Q: What is the target?

A: It is a HEPN domain-containing protein from Thermoplasmata, or possibly one domain of that protein.

Q: These are the starting sequences.

Target: MESDKTEDEKVQEYYNLSLVYLKSAEVSLERGLYEPALFNAIHALELALKSALLKRQPSSWKTHNVGGIFSKLFKSEVNDEDCRRINVILSKYNLPRYPSNYLPDATEIKRDIAFIKRIIYDIIPELIRS

Minibinder, 94 residues: DDENLTAEEKEKIIKAKVEEINKYFMKERKKGAKKPKKGSLFEYLRANKVFKLLYKRLEILLKYFKALDDGDKDKAKKLKKKLKKAKKKVKKAL

Co-folded model of the target and the binder:
Amino acid sequence: MESDKTEDEKVQEYYNLSLVYLKSAEVSLERGLYEPALFNAIHALELALKSALLKRQPSSWKTHNVGGIFSKLFKSEVNDEDCRRINVILSKYNLPRYPSNYLPDATEIKRDIAFIKRIIYDIIPELIRS
Amino acid sequence: DDENLTAEEKEKIIKAKVEEINKYFMKERKKGAKKPKKGSLFEYLRANKVFKLLYKRLEILLKYFKALDDGDKDKAKKLKKKLKKAKKKVKKAL
């Protein structure tokens, strides 16, 4: 019965799922659990970007380079600085599974999550509007 | 009587479910520290069945509370059934 979802339904599903991960990140941040907060917020960002990609160009949604494709497709709608910052933040998603010498501090994590919230709440909805 | 839950009580329940996710995240983080593996922690967790189940339960819970807040009794009833199933799947997987 659910085998043939419309593309608009899939777009909304990805966006709504991004909000679930963002809620989890916000709660984690409130508890001072910065690493889980950042990783969940980055996943929220990825899902929100995928919703925009699916809306604009459905064939692009399986890309491994979500930030790069987003920047290319939406360069007339999203300023260069926001696109660059998206890609910097997404690169943190590749941190090793085990501890490393590089870990963002709490201040950096808070700034990244605030930026992610602005993208998810203020930018992406305009890009996926029917 | 979930219809009688205050906004504060709902938020406490949501936070408890996120705490379960955080505990699982930290457990898997510690496993990775003991057994180095290629790839990112986040890609590993995205594929992890327990992590997916925990997030599915949270998704359904948030939709359920929204249906209650909106007064949509039919939607809330359906979501409560889905939530019960999701809770069982999480319990079995943990």
């Amino acid at each position: 019965m659910e085998s043939d979802k419309t593309e608009d339904e899939k777009v909304q599903e990805y966006y709504n799922l991004s909000l679930v991960y963002l809620k989890s990140a916000e709660v984690s941040l409130e508890r001072g659990l910065y690493e889980p907060a950042l990783f969940n917020a980055i996943h929220a960002l990825e899902l929100a970007l995928k919703s925009a990609l699916l809306k604009r160009q459905p064939s692009s949604w399986k890309t491994h380079n979500v930030g790069g494709i987003f920047s290319k497709l939406f360069k007339s709608e999203v300023n260069d600085e926001d696109c660059r910052r998206i890609n910097v933040i997404l690169s943190k998603y590749n941190l090793p599974r085990y501890p490393s010498n590089y870990l963002p501090d709490a201040t950096e994590i808070k700034r990244d999550i605030a930026f992610i919230k602005r993208i998810i709440y203020d930018i992406i909805p305009e890009l996926i509007r029917s | 009587d979930d219809e009688n839950l205050t906004a504060e009580e709902k938020e406490k329940i949501i936070k408890a479910k996120v705490e379960e996710i955080n505990k699982y995240f930290m457990k898997e983080r510690k496993k990775g520290a003991k057994k180095p593996k290629k790839g990112s922690l986040f890609e590993y967790l995205r594929a992890n069945k327990v992590f997916k189940l925990l997030y599915k339960r949270l998704e359904i819970l948030l939709k359920y509370f929204k249906a209650l807040d909106d007064g949509d009794k039919d939607k809330a009833k359906k979501l409560k059934k889905k939530l019960k199933k999701a809770k069982k799947k999480v319990k079995k997987a943990l």

Where do they meet?

A: The site spans a helical face of the target, including Val20, Ser24, Arg31, Glu35 and Phe39, and a loop around Leu95 to Ser100. The binder approaches with three helices and a loop, and every mutation is in the binder. All structures and binding effects here are computed, and however believable, they are not measurements.

Q: With the starting design as the baseline, how does p.Ala33Ile+p.Phe42Thr+p.Arg46Met+p.Glu59Leu fare?

A: It is expected to be a much weaker binder. Ile33 loses alanine's contact with target Pro99. Thr42 keeps target Phe39 but gives up His43 and Tyr93. Met46 trades a salt bridge to target Glu46 for contact with Phe39, while Leu59 adds target Leu17. Lost packing may outweigh the gains, but no single mutation can be blamed.

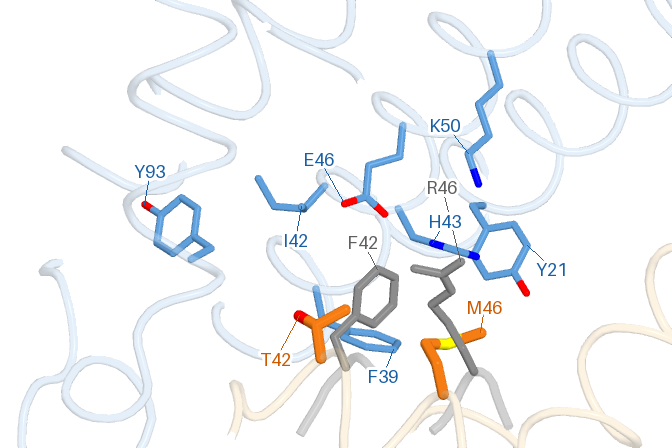
p.Phe42Thr+p.Arg46Met near target Phe39, His43, Glu46 and Tyr93, with old side chains gray, new ones orange and target residues blue. Each close-up shows one of several predicted models, with close polar atoms joined by dashes; the text counts only contacts that most of the models share.

Q: What about p.Leu58Ser?

A: Computed binding goes down sharply. Leu58, in the third helix, rests against target Val20, which serine hardly reaches. Binder Tyr55 and Glu59 lose packing too. A small polar side chain probably leaves this hydrophobic patch poorly covered.

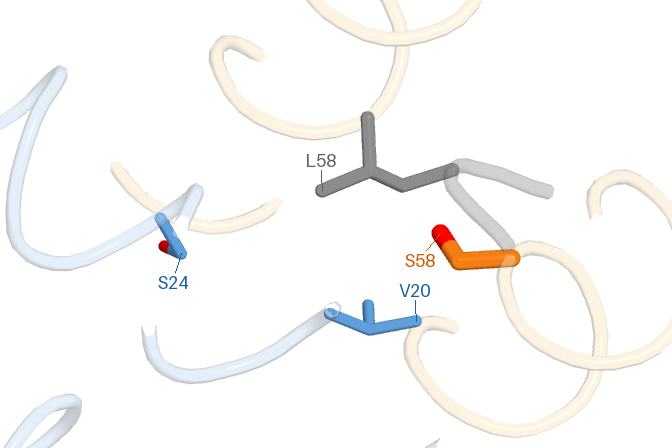
p.Leu58Ser beside target Val20 and Ser24.

Q: And p.Glu19Asp?

A: This is predicted to be helpful, and the mutant becomes the baseline. Both acids, on the first helix, form a salt bridge with target Arg31, so the contacts do not explain the gain. The shorter side chain may give up less freedom on pairing.

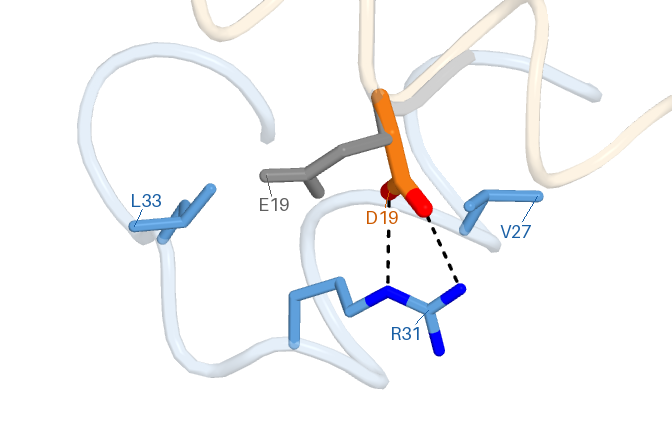
p.Glu19Asp with target Val27, Arg31 and Leu33.

Q: What does p.Asn22Thr do?

A: It scores below the baseline. Asn22, in the first helix, hydrogen-bonds to target Ser28 and lies against Leu33. Threonine loses both and touches target Pro36 instead, perhaps because its short, branched side chain cannot reach the serine.

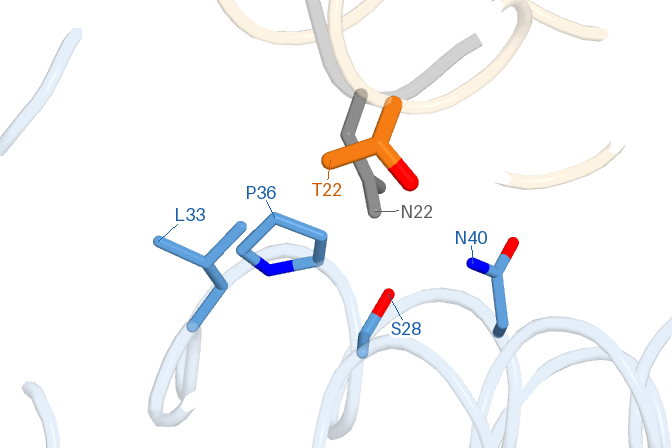
p.Asn22Thr among target Ser28, Leu33 and Pro36.

Q: How about p.Asp19Ala+p.Arg29His+p.Leu45Ile+p.Phe51Ala?

A: The set is predicted to be severely damaging. Ala19 cannot form the salt bridge to target Arg31, and His29 loses arginine's links to target Glu35 and the Pro96 backbone. Ala51 leaves target Phe39, although Ile45 keeps it and adds Tyr21 and His43. The binder also shifts, and any of these losses could contribute.

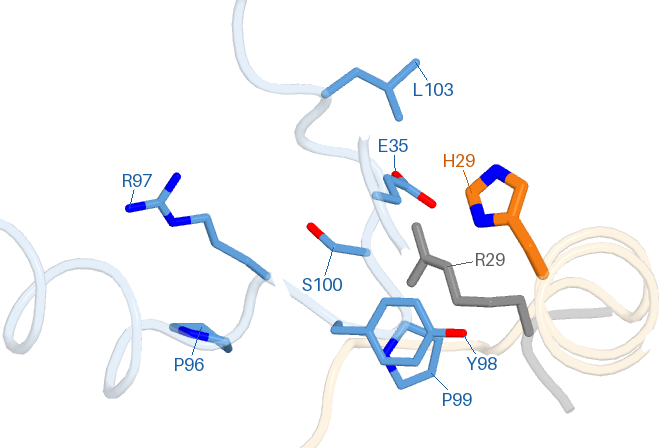
p.Arg29His near target Glu35 and the loop from Pro96 to Ser100.

Q: What happens with p.Leu41Ala+p.Tyr44Val+p.Leu45Gln+p.Leu62Ser?

A: Computed binding goes down a long way. In the second helix, Ala41 loses contact with target Leu95 and Arg97, and Gln45 leaves target Phe39, while Val44 keeps Arg97 and adds Tyr98. Ser62 loses target Val20, and the pose moves. Removing several leucines at once plausibly strips away too much hydrophobic surface.

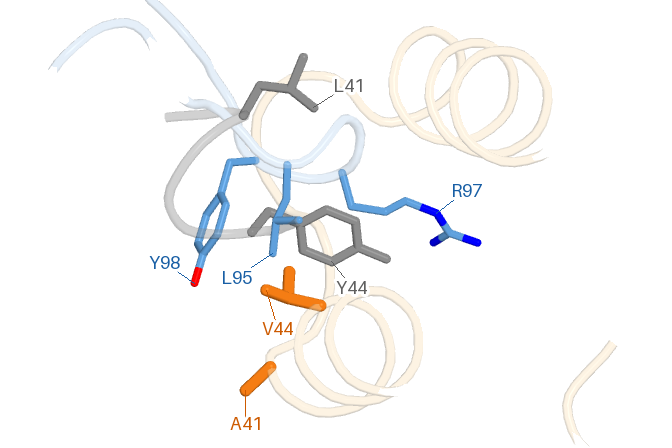
p.Leu41Ala+p.Tyr44Val near target Leu95, Arg97 and Tyr98, with the old binder laid onto the new pose.

Q: What is the effect of p.Glu59Lys?

A: It is predicted to be tolerated, without displacing the baseline. Glu59 touches target Leu17 and Val20, and lysine keeps Val20. Neither forms a salt bridge with the target, which may be why reversing the charge matters little.

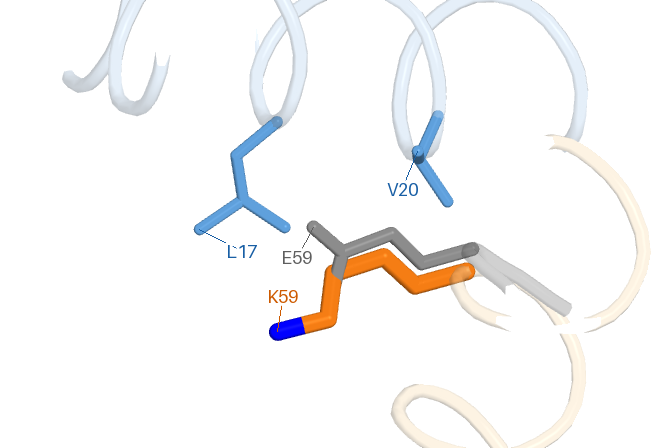
p.Glu59Lys next to target Leu17 and Val20.

Q: And p.Lys38Pro?

A: It scores level with the baseline, which stays. Lys38, in the binder's loop, only grazes target Arg97, and proline makes no lasting contact. There seems to be little to lose here.

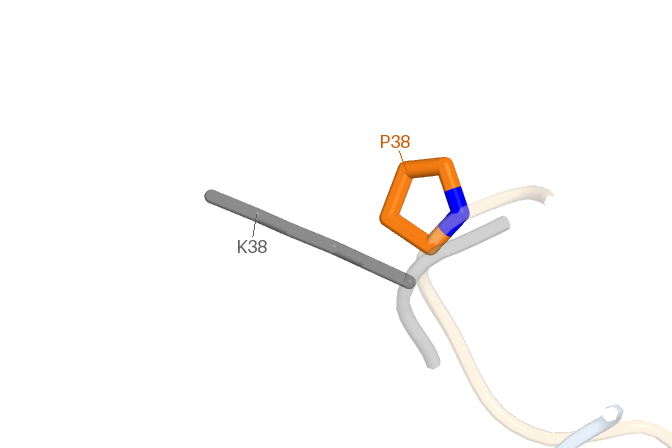
p.Lys38Pro, with no target residue close enough to be drawn.

Q: What comes of p.Tyr55Phe?

A: Computed binding holds steady, and tyrosine stays. Phenylalanine still sits against target Tyr21 and Ser24 but lacks the hydroxyl that hydrogen-bonds to Ser24 and Asn40. Those bonds apparently add little, perhaps because water is an equally good partner.

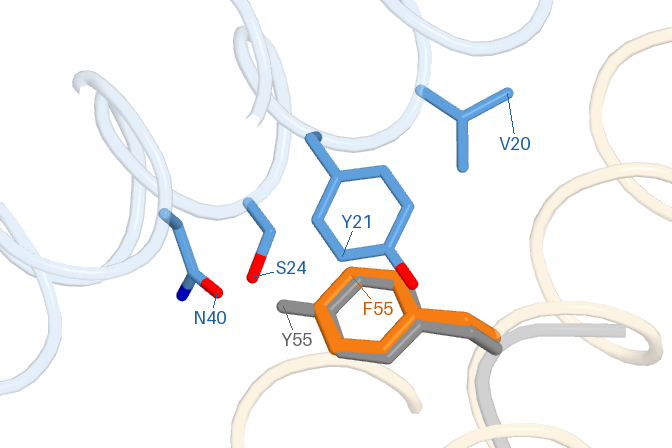
p.Tyr55Phe with target Tyr21, Ser24 and Asn40.

Q: How does p.Pro36Ala compare?

A: It is predicted to be harmless, though it is not adopted. The binder's loop proline leans on target Tyr98, which alanine merely brushes. That contact appears dispensable.

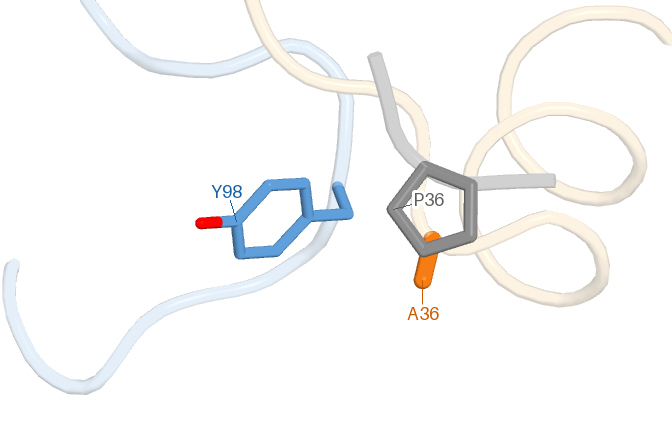
p.Pro36Ala beside target Tyr98.

Q: What about p.Ala7Pro+p.Phe25Tyr+p.Lys38Pro+p.Phe42Ser?

A: This mutant is expected to be a stronger binder and becomes the baseline. Tyr25 preserves the ring's packing on target Glu35, Pro36 and Phe39 and adds a hydrogen bond to Glu35. Neither new proline has a steady target contact. Ser42 gives up most of phenylalanine's packing on target Phe39, Ile42 and Tyr93, while binder Leu41 gains Phe39. The new hydrogen bond is a plausible contributor, but no mutant isolates it.

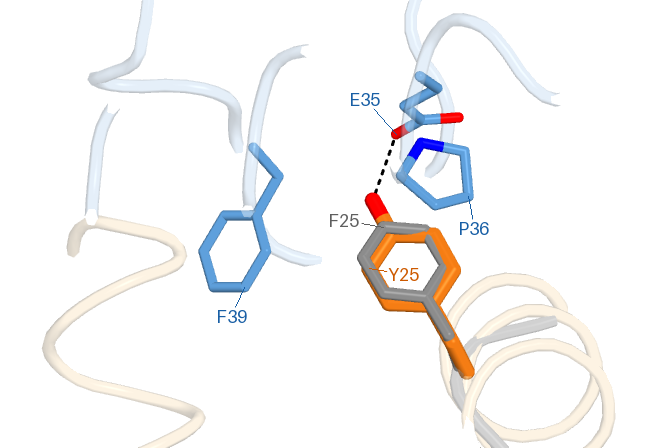
p.Phe25Tyr against target Glu35, Pro36 and Phe39.

Q: What does p.Arg29Lys do?

A: Computed binding is about the same, so arginine stays. Lysine keeps the salt bridge to target Glu35 but loses the hydrogen bonds to the backbone of target Pro96, Arg97 and Tyr98, and the binder shifts. The charge pair may matter more than those bonds, or new packing elsewhere may compensate.

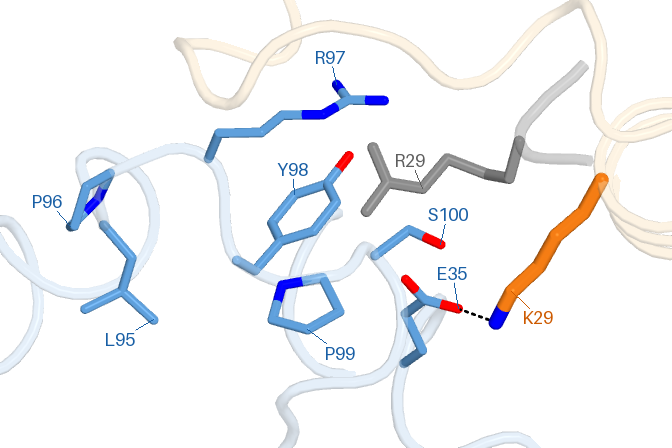
p.Arg29Lys with target Glu35 and the loop from Leu95 to Ser100.

Q: And p.Asn22Asp?

A: It is predicted to be harmful. Aspartate retains the hydrogen bond to target Ser28 and the contact with Leu33, so these do not explain the drop. Elsewhere, binder Leu41 loses target Phe39 and binder Arg46 regains its salt bridge. Given the threonine result, the position may need both asparagine's reach and its neutrality.

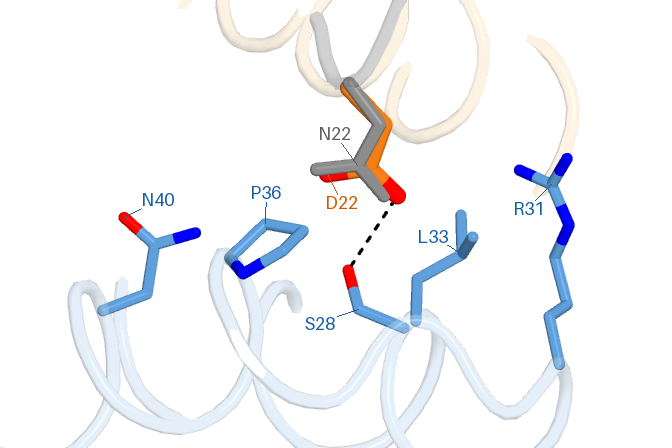
p.Asn22Asp near target Ser28, Arg31 and Leu33.

Q: How does p.Asp19Gly+p.Ser40Asn+p.Tyr44Leu+p.Leu58Trp fare?

A: It scores far below the baseline. No reliable placement emerges, so the new contacts are unknown. The mutations remove the acid paired with target Arg31 and replace the residues touching target Leu95, Arg97 and Val20. Glycine could loosen the first helix and tryptophan could crowd Val20, but both are guesses.

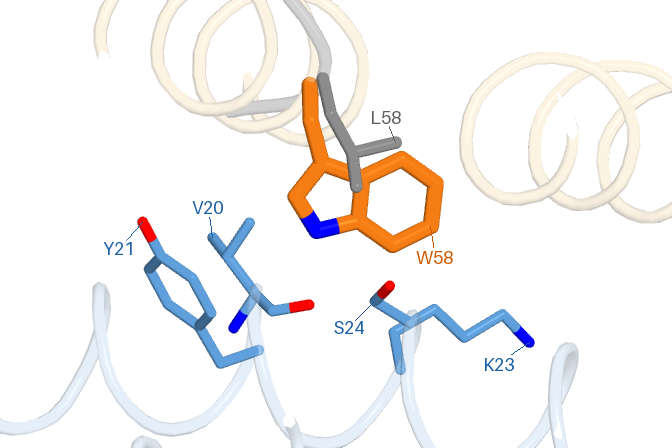
p.Leu58Trp near target Val20, Tyr21, Lys23 and Ser24, with the mutant laid onto the earlier design's pose.

Q: What is the effect of p.Leu62Met?

A: It is predicted to be tolerated, with no gain, and leucine remains. Methionine still covers target Val20 and also reaches Lys23. A flexible hydrophobic side chain seems to do the same job.

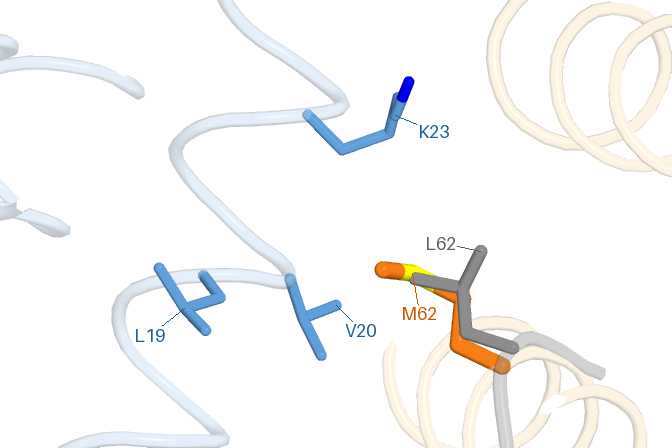
p.Leu62Met beside target Val20 and Lys23.

Q: What happens with p.Glu11Gln+p.Ala33Leu+p.Tyr55Trp+p.Leu58Tyr?

A: A far weaker binder is expected, and its position on the target is too uncertain to read contacts. Gln11 lacks the charge that paired with target Lys23. The other mutations enlarge side chains that lay against target Pro99, Tyr21 and Val20. Crowding is possible, but the effects cannot be separated.

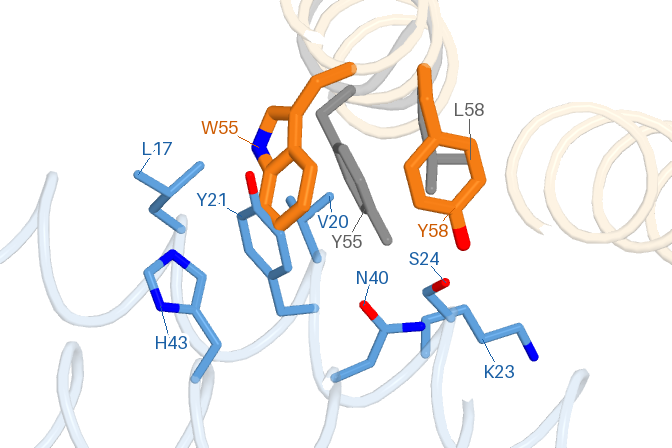
p.Tyr55Trp+p.Leu58Tyr near target Val20, Tyr21, Ser24 and Asn40, with the mutant laid onto the earlier design's pose.

Q: What about p.Tyr55Phe on the present baseline?

A: Again it is predicted to be harmless, and again it is not adopted. The hydrogen bond to target Asn40 goes, but the ring touches Tyr21, Ser24 and Asn40. The hydroxyl looks optional in both backgrounds.

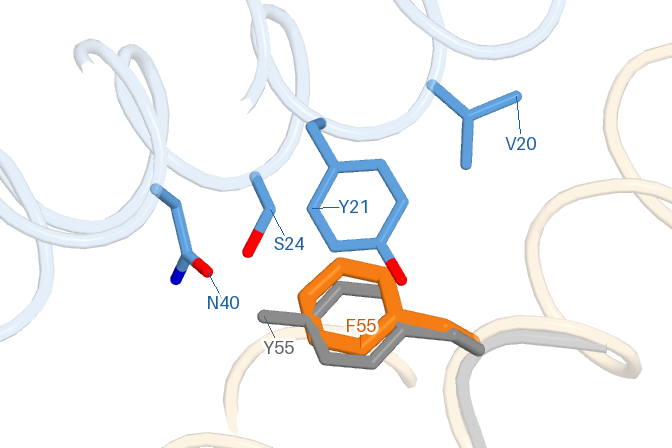
p.Tyr55Phe among target Val20, Tyr21, Ser24 and Asn40.

Q: And p.Glu11Asp+p.Lys15Arg+p.Glu28Pro+p.Arg29His?

A: Computed binding goes down steeply. Asp11 and Arg15 keep the salt bridges to target Lys23 and Glu30, but Arg15 also lies near the like charges of target Lys23 and Arg31. His29 loses Glu35 and the target loop, and the pose shifts. Pro28 has no steady target contact but could distort the first helix. Both mutants carrying His29 fare badly, though neither isolates it.

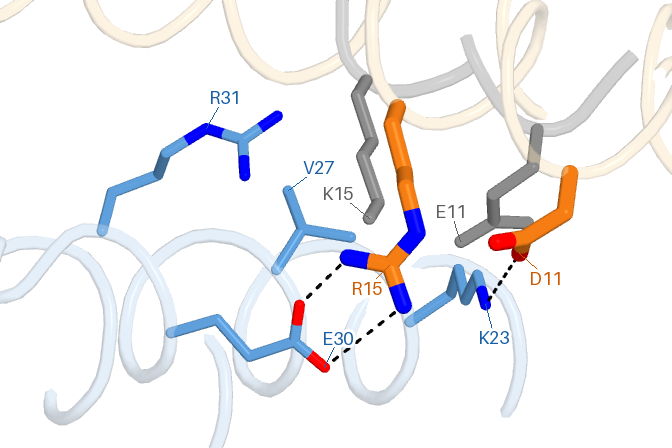
p.Glu11Asp+p.Lys15Arg with target Lys23, Val27, Glu30 and Arg31.

Q: How does p.Asp1Gly+p.Glu28Gln+p.Ser40Gly+p.Tyr55Met compare?

A: It scores on a par with the baseline, which stands. Binder positions 1 and 28 have no steady target contact before or after, and position 40 only skims the target loop. Met55 keeps target Tyr21 while losing Ser24 and Asn40, suggesting that a ring is not essential there.

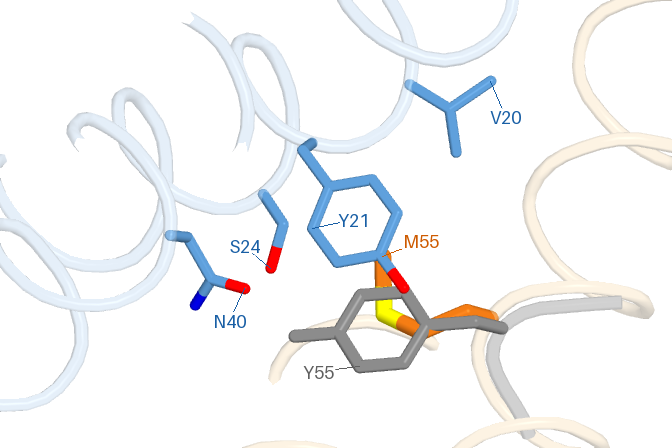
p.Tyr55Met near target Tyr21, Ser24 and Asn40.

Q: Which design comes out best overall?

A: The one carrying p.Ala7Pro+p.Glu19Asp+p.Phe25Tyr+p.Lys38Pro+p.Phe42Ser. It is expected to be a stronger binder than the start, and its interface is modelled with confidence.

Its sequence: DDENLTPEEKEKIIKAKVDEINKYYMKERKKGAKKPKPGSLSEYLRANKVFKLLYKRLEILLKYFKALDDGDKDKAKKLKKKLKKAKKKVKKAL

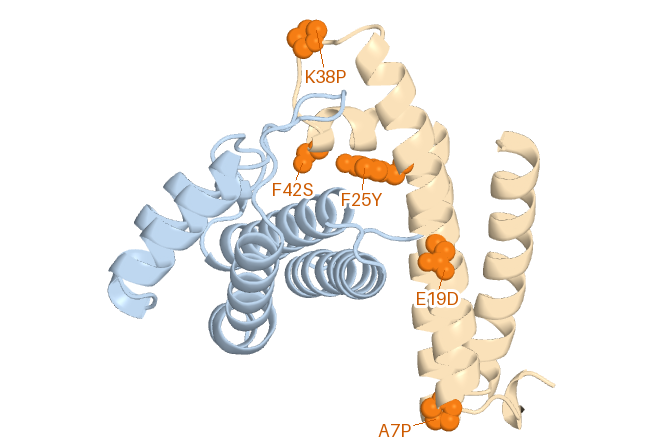
The whole final complex, with the target pale blue, the binder pale orange and side chains that differ from the start as orange spheres.

Q: What does this target want from a binder?

A: The predictions favor hydrophobic cover for target Val20, from leucine at binder position 58 and leucine or methionine at 62. Binder position 55 meets target Tyr21 and accepts tyrosine, phenylalanine or, in one combination, methionine. Binder Leu41 and Leu45 cover target Phe39, although neither is changed alone.

Along the binder's first helix, they favor aspartate at 19 for target Arg31, neutral asparagine at 22 for Ser28, and arginine or lysine at 29 for Glu35. The best design also has Tyr25 bonding to that glutamate, while its Glu11 and Lys15 pair with target Lys23 and Glu30. Binder positions 36, 38 and 59 appear more forgiving.

The predictions argue against serine at binder position 58 and threonine or aspartate at 22. Less certainly, since the evidence comes from combined mutations, they disfavor histidine at 29, losing the acid at 19, stripping out the interface leucines, and adding bulk at 33 or 58.